# Substitutions in a nanobody directed at a CobW/HypB/UreG domain-containing protein

The target was a CobW/HypB/UreG nucleotide-binding domain-containing protein, or possibly one domain of it, with the sequence: MYYKRFSVGGVANVTTLDAGLVSLVEEKVHIDAIFIMTNVWADNVIEGWIGNERVLELTDFIIITNDDLVTNPRTTTQLIEIPINLDIPAGQIFKIGIRCGAAASNILGSYNYTKLP

The starting binder was a 124-residue nanobody (VHH): QVQLQESGGGLEQAGDSLRLSCAASGLTSSNYIIGWFRQAPGKEREFVAYIFSRNGYTYYTNSVKGRFTISRDNAKNTVYLQMNSLKPEDTAVYYCARSDNFIGIRYAESYQYWGQGTQVTVSS

Predicted complex (target, then binder):
Amino acid sequence: MYYKRFSVGGVANVTTLDAGLVSLVEEKVHIDAIFIMTNVWADNVIEGWIGNERVLELTDFIIITNDDLVTNPRTTTQLIEIPINLDIPAGQIFKIGIRCGAAASNILGSYNYTKLP
Amino acid sequence: QVQLQESGGGLEQAGDSLRLSCAASGLTSSNYIIGWFRQAPGKEREFVAYIFSRNGYTYYTNSVKGRFTISRDNAKNTVYLQMNSLKPEDTAVYYCARSDNFIGIRYAESYQYWGQGTQVTVSS
């Protein structure tokens, strides 16, 4: 199991993408999951892209823990596993990102992956 | 091997309530999605709602939001769909399904495991 860190500073009213996890012809990758947190849950959209195709679209509320729901959902620091289980086609890049509303939010975490033979 | 079995379907009057159950077995992961879909005669399967196993987050299609509630009992490995204020338009075979990832979770094609379905009929 390998991982690559990401840190994305979101921008109001637009999608901001990480550089991504590269799958090469000579070193293809299978993405098992992302582990992710955000500094603000504001019904922003967590997006995943391969090329020009958006393959992941989730409200940032999906990464709230039970503790966050009880007292203060904006203060958690726990990374949440979002399973992906996808072979990234050779020559393609899986990019995680965030589409913000009027207030900017950040995401950080890691791509967790295995190398295909 | 993941197996899913729906129960609780039946005939109801408009305005009534009904609770469906989805019993799961063979669960080996703590991170999965359980979704409810429905299929009216002559139509494609339609997304209804899902629940994320890790934190209990729920999401509903607009036509059922405020009327349906998805919940779970982890001790029984069972997910429930509470359907309140039923309408004739809710008549369908209801299916529970499981996905081990978040790719396209509002689309039936993205779920790997399916129950056999339970009929819900709502008369006017």

The site on the target consisted mainly of strand residues within Glu53 to Thr59 and Ile80 to Leu86, together with Phe94, the helix residue Ile62 and a few loop positions. It mixed hydrophobic side chains with acidic ones. Residues are numbered sequentially along each chain, not by an antibody convention. All structures and binding effects were computed, and experiments might show otherwise.

## 1. F52E

The first mutant replaced the aromatic Phe52 in the binder's CDR2 with glutamate. The starting design had no reliable placement on the target, so its contacts were unknown. As a result of F52E, predicted affinity fell. The mutant could not be placed reliably either, leaving no contacts to explain the loss, and it was discarded.

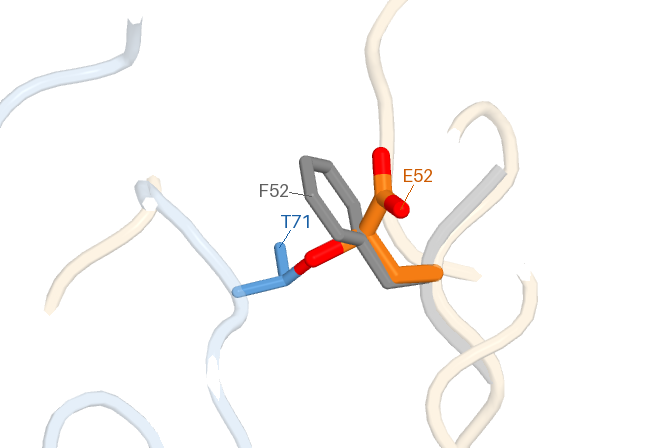
F52E near target Thr71, with the old binder laid onto the new pose, the old side chain in gray, the new one in orange and the target in blue. Each close-up shows one of several predicted models, with close polar atoms joined by dashes; the text counts only contacts that most of the models share.

## 2. F102L

Binder Phe102 in CDR3, whose partners were likewise undefined, became leucine, which is smaller but still hydrophobic. In the predictions, F102L appeared to be neutral. The binding mode stayed uncertain, and the starting design was retained.

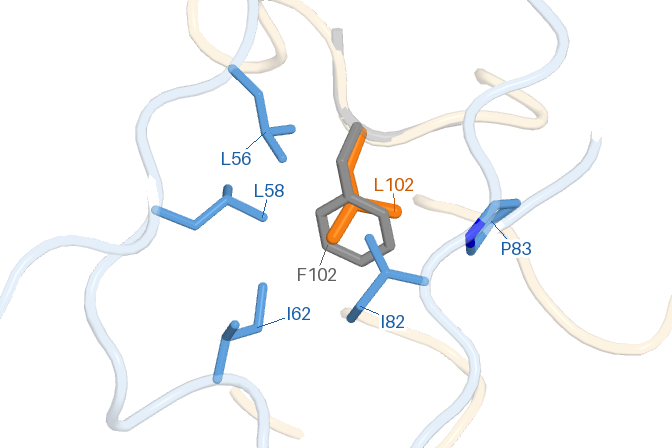
F102L with target Leu56, Leu58, Ile62, Ile82 and Pro83.

## 3. I103F

This substitution put an aromatic ring in place of the branched Ile103 in the binder's CDR3, again with no established contacts. The computed verdict on I103F was a loss. No dependable complex emerged to show why, and isoleucine was kept.

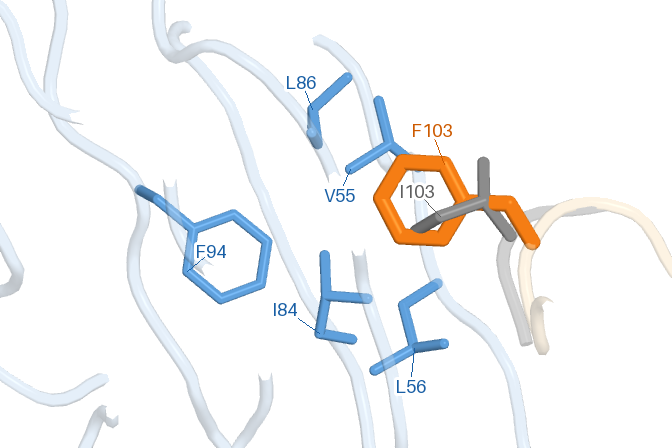
I103F with target Val55, Leu56, Ile84, Leu86 and Phe94.

## 4. I105T

Binder Ile105, another CDR3 residue without known partners, became the smaller, more polar threonine. As a variant of the starting design, I105T was predicted to be a weaker binder. Its position on the target was unresolved, as was the cause of the loss, and it was dropped.

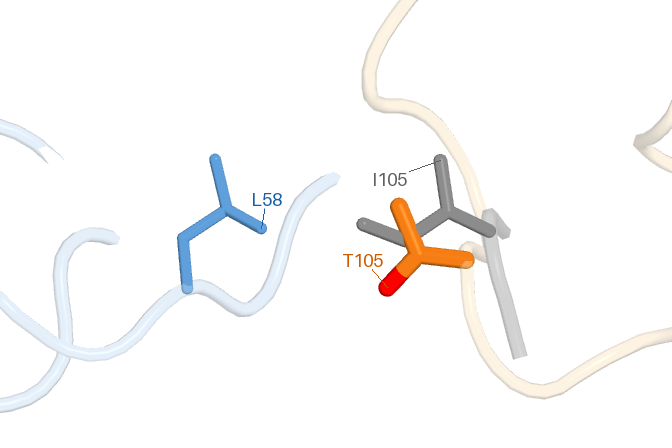
I105T with target Leu58.

## 5. N101L

The polar Asn101 in the binder's CDR3, also without assigned contacts, was exchanged for a leucine of similar size. Under N101L, the modelled interface became weaker. The complex was still too uncertain to interpret, and the starting design remained the best so far.

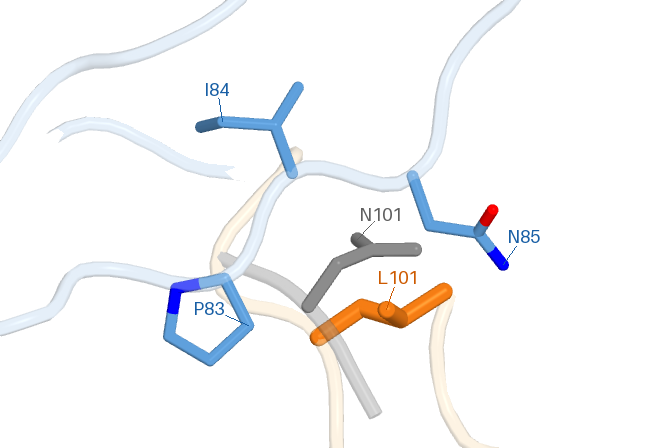
N101L with target Pro83, Ile84 and Asn85.

## 6. N101S

The same binder asparagine was next shortened to serine. As a result of N101S, predicted affinity rose greatly, and the mutant became the best design so far.

The nanobody now had a well-defined placement, in which Ser101 hydrogen-bonded to the backbone of target Ile84 and rested against that residue. A short hydroxyl-bearing side chain probably let CDR3 approach the target backbone and bond to it in a way that the larger asparagine and leucine could not.

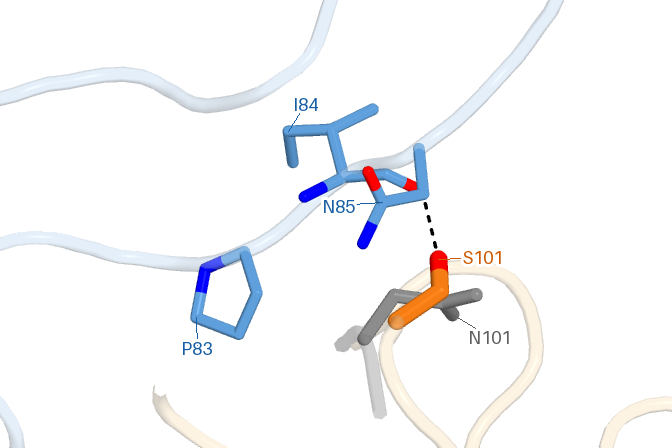
N101S with target Pro83, Ile84 and Asn85.

## 7. F102A

With Ser101 in place, binder Phe102 was trimmed to alanine. Its ring had lain against target Leu58, Ile62, Ile82 and Pro83, and its backbone had hydrogen-bonded to that of Pro83. F102A appeared to boost predicted binding and was carried forward.

Ala102 kept only the backbone bond, but the binder's contacts changed around it. Binder Phe52 moved from target Ile82 to Leu58, and binder Tyr57 traded packing against target Thr59 for hydrogen bonds to its backbone and side chain. Binder Asn31 lost a hydrogen bond to target Glu81. Removing the ring may have given CDR2 room to settle, outweighing the contacts given up.

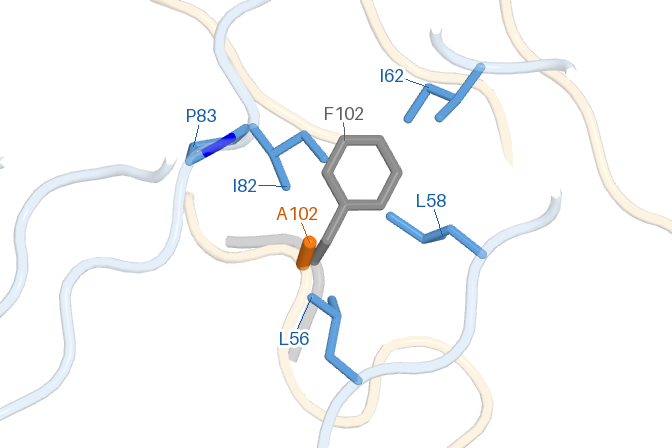
F102A with target Leu56, Leu58, Ile62, Ile82 and Pro83.

## 8. N55Y

Asn55 in the binder's CDR2, which had hydrogen-bonded to the backbone of target Ile62, became tyrosine. Relative to the best design so far, N55Y was predicted to be a stronger binder, and it was adopted.

Tyr55 lay against target Ile80 and Glu81 and hydrogen-bonded to the Glu81 backbone. The gain plausibly came from covering more target surface while replacing one hydrogen bond with another.

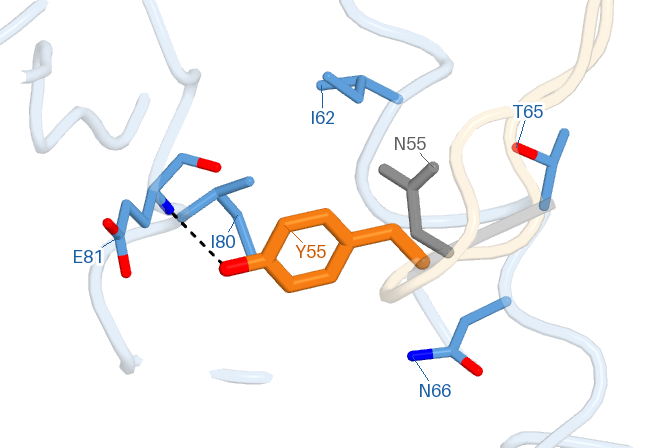
N55Y with target Ile62, Thr65, Asn66, Ile80 and Glu81.

## 9. I34M

Binder Ile34 in CDR1, which had no persistent contact with the target, became methionine. The computed verdict on I34M was neutral. Met34 did not engage the target either, consistent with a position outside the interface, and the best design so far was unchanged.

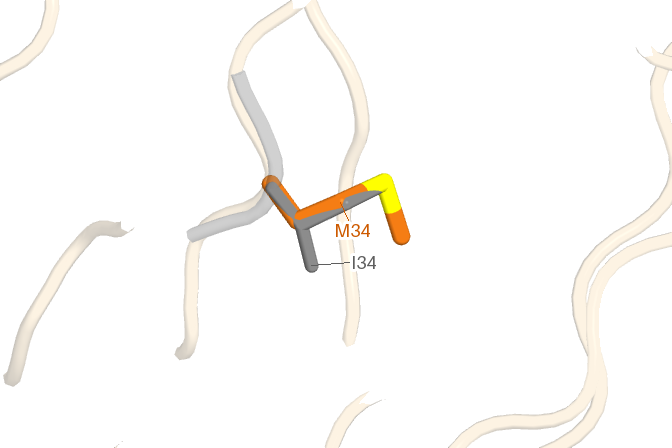
I34M, with no target residue close enough to be drawn.

## 10. I34M + G104S + Y107R

This mutant combined I34M with two CDR3 substitutions. Binder Gly104 had shared a backbone-to-backbone hydrogen bond with target Val55, whereas binder Ile34 and Tyr107 had made no lasting target contact. Under I34M + G104S + Y107R, the modelled interface became stronger, and all three were carried forward.

Arg107 formed a salt bridge with target Glu53, Ser104 preserved the backbone bond, and Met34 remained unengaged. Binder Tyr55 also gained contact with target Ile62, as did binder Ile103 with target Phe94. The new charge pair was a plausible source of the gain, especially as I34M alone had been neutral, but no mutant separated Y107R from G104S.

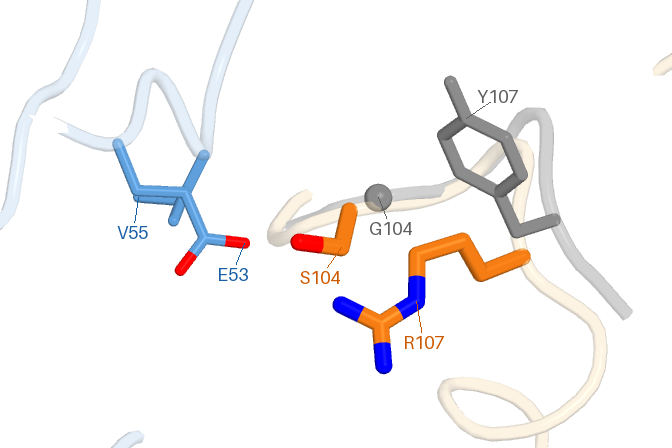
G104S + Y107R with target Glu53 and Val55.

## 11. D100Y

Asp100 in the binder's CDR3, whose backbone had hydrogen-bonded to target Asn85, became tyrosine. In the predictions, D100Y appeared to make little difference, and it was not adopted. Tyr100 made the same bond. Because that contact used the binder's main chain, it probably depended little on the side chain.

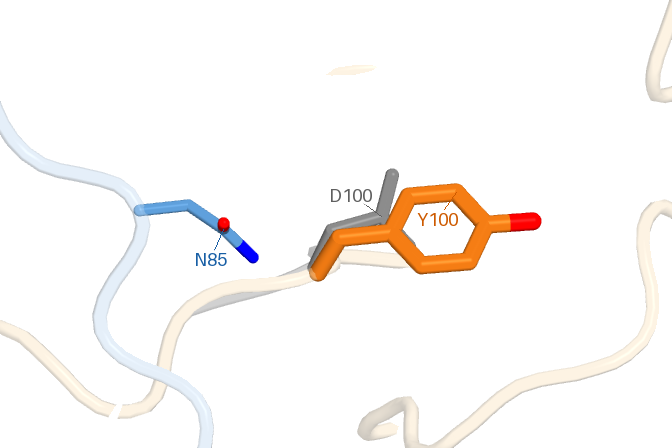
D100Y with target Asn85.

## 12. I103W

Binder Ile103, which had nestled among target Val55, Ile84, Leu86 and Phe94, was enlarged to tryptophan. Compared with the best design so far, I103W was predicted to be a weaker binder and was discarded.

Trp103 still touched target Val55 and Leu86 but lost Ile84 and Phe94. Together with the earlier loss from I103F, this suggested that the hydrophobic patch accommodated a branched aliphatic side chain better than a large, flat ring.

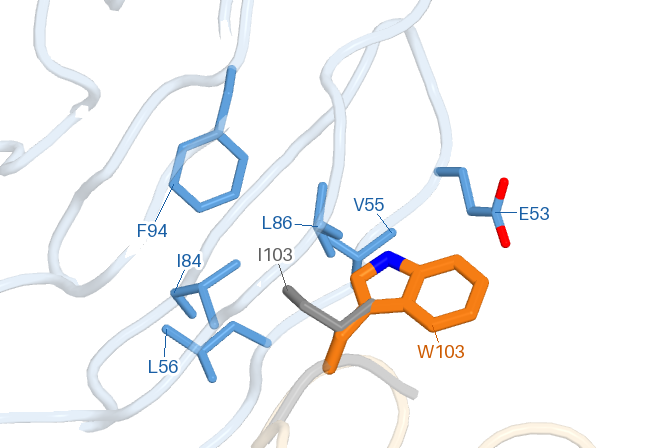
I103W with target Val55, Ile84, Leu86, Phe94 and nearby residues.

## 13. Y50F

This substitution removed the hydroxyl from Tyr50 in the binder's CDR2, which had only grazed target Glu57 and Leu58. The computed verdict on Y50F was neutral, and tyrosine was kept. Phe50 made fuller contact with target Leu58, but neither that contact nor the hydroxyl seemed to matter much.

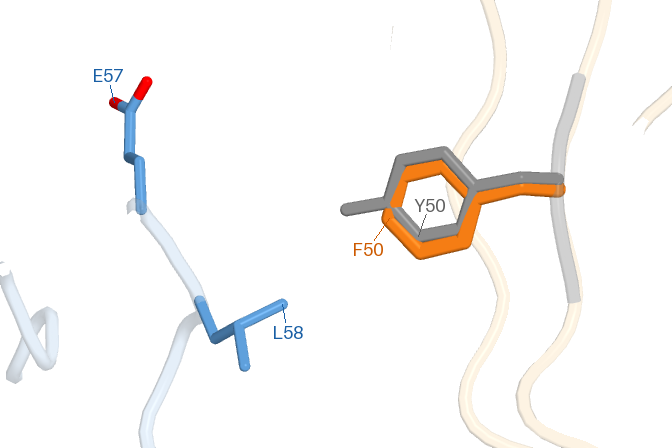
Y50F with target Glu57 and Leu58.

## 14. Y55N + A102Y + S104G

Binder positions 55 and 104 reverted to their starting residues, while Ala102 became tyrosine. Tyr55 had contacted target Ile62, Ile80 and Glu81, and the backbones of Ala102 and Ser104 had bonded to target Pro83 and Val55, respectively. Under Y55N + A102Y + S104G, the modelled interface became much weaker, and the mutant was rejected.

The nanobody shifted on the target. Asn55 again bonded to the backbone of target Ile62, Tyr102 pressed against target Leu58, Ile82 and Pro83, and the backbone bonds at positions 102 and 104 survived. Binder Arg54 lost its salt bridge with target Glu81 and instead contacted Ile62 and Ile80. Binder Tyr57 left target Leu58 and lay against Thr59 without bonding to its backbone. Losing the ring at 55 and adding one at 102 probably both hurt, although their shares could not be separated.

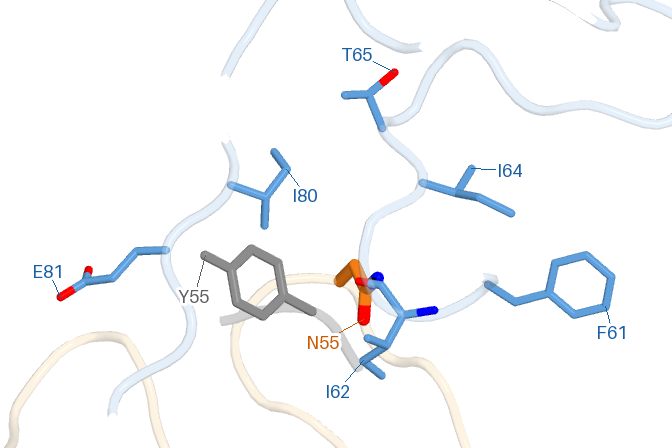
Y55N with target Phe61, Ile62, Ile64, Thr65, Ile80 and Glu81.

## 15. F52V + Y55F + S104V

Here binder Phe52 and Ser104 became valine, and Tyr55 lost its hydroxyl. Phe52 had rested on target Leu58 and Ile62, Tyr55 had combined its packing with a bond to the target Glu81 backbone, and Ser104 had paired with the target Val55 backbone. As a result of F52V + Y55F + S104V, predicted affinity fell sharply, and none of the three was kept.

Val52 only brushed target Glu81 and Pro83. Phe55 stayed against target Ile80 and Glu81 and bonded through its backbone to target Arg74, but lost the Ile62 contact and the Glu81 hydrogen bond. Val104 kept its backbone bond and added packing against target Val55. Elsewhere, the binder gained contacts with target Pro83 and Thr59, but binder Ile103 lost target Phe94 and binder Arg107 lost its salt bridge. Weaker CDR2 anchoring and a disturbed CDR3 could both have contributed, so no single substitution could be blamed.

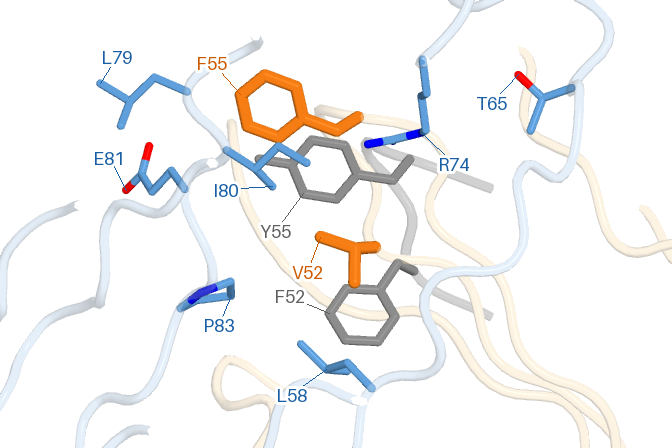
F52V + Y55F with target Leu58, Arg74, Ile80, Glu81, Pro83 and nearby residues.

## 16. A102F

Binder Ala102, whose only contact had been its backbone bond to target Pro83, was changed back to phenylalanine. A102F appeared to compromise predicted binding severely, and alanine was retained.

Phe102 kept that bond and lay against target Leu58, Ile82 and Pro83, while binder Asn31 regained a hydrogen bond to target Glu81. However, binder Tyr55 no longer packed against Glu81, and binder Tyr57 lost both target Leu58 and its bond to the Thr59 backbone. This largely mirrored F102A and supported the inference that a ring at 102 competed with CDR2 for space. Leucine, neutral in the starting design, may also have been too bulky to relieve the crowding.

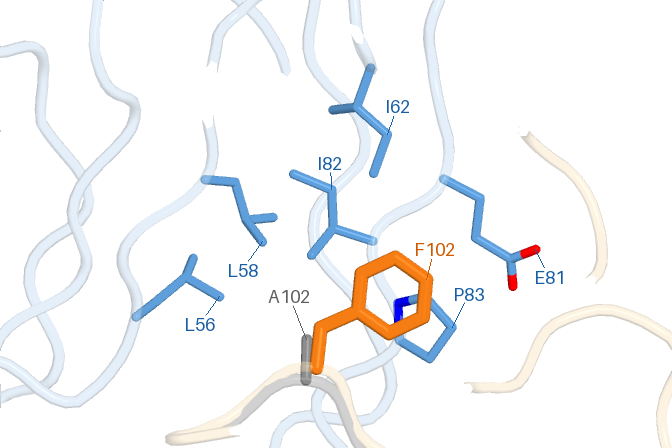
A102F with target Leu56, Leu58, Ile62, Glu81, Ile82 and Pro83.

## 17. S101T

Binder Ser101, which had touched target Ile84 and bonded to its backbone, became threonine. As a variant of the best design so far, S101T was predicted to bind about equally well, and serine was kept.

Thr101 reproduced both contacts, and binder Tyr55 gained a backbone-to-backbone bond with target Asn66. The extra methyl group seemed to be tolerated on a short side chain that still carried a hydroxyl.

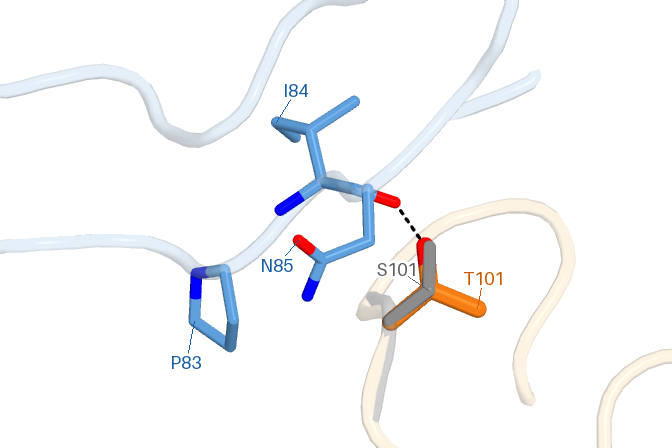
S101T with target Pro83, Ile84 and Asn85.

## The final design

The best design overall was mutant 10, which differed from the start by I34M + N55Y + N101S + F102A + G104S + Y107R. It was predicted to bind far better than the starting nanobody, with a confidently modelled interface.

Its sequence was: QVQLQESGGGLEQAGDSLRLSCAASGLTSSNYIMGWFRQAPGKEREFVAYIFSRYGYTYYTNSVKGRFTISRDNAKNTVYLQMNSLKPEDTAVYYCARSDSAISIRRAESYQYWGQGTQVTVSS

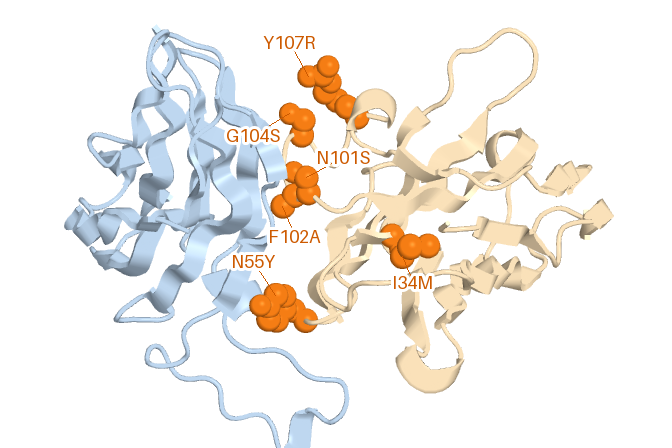
The whole final complex, with the target in pale blue, the binder in pale orange and the side chains that differ from the start as orange spheres.

## What the predictions favored

In the binder's CDR3, the predictions favored a close fit to the target backbone: serine or threonine at 101 to bond to target Ile84, a small residue such as alanine at 102, and isoleucine at 103 against target Val55, Ile84, Leu86 and Phe94. Binder positions 100, 102 and 104 bonded through their main chain to target Asn85, Pro83 and Val55, respectively.

In CDR2, the favored design used aromatic side chains. Binder Phe52 and Tyr57 covered target Leu58 and Ile62, with Tyr57 also bonding to target Thr59, while binder Tyr55 spanned target Ile62, Ile80 and Glu81. From CDR1, Asn31 contacted target Glu81 and Pro83. Binder Arg54, Arg106 and Arg107 paired with target Glu81, Glu57 and Glu53, respectively, although none of these arginines was tested alone. Binder positions 34, 50 and 100 tolerated the substitutions tried.

The predictions disfavored aromatic rings at binder positions 102 and 103, and leucine or asparagine at 101. Glutamate at 52 and threonine at 105 also fared poorly, though only in the starting design. Above all, they favored keeping position 102 small, since the extra contacts of a ring there came with the loss of others in CDR2.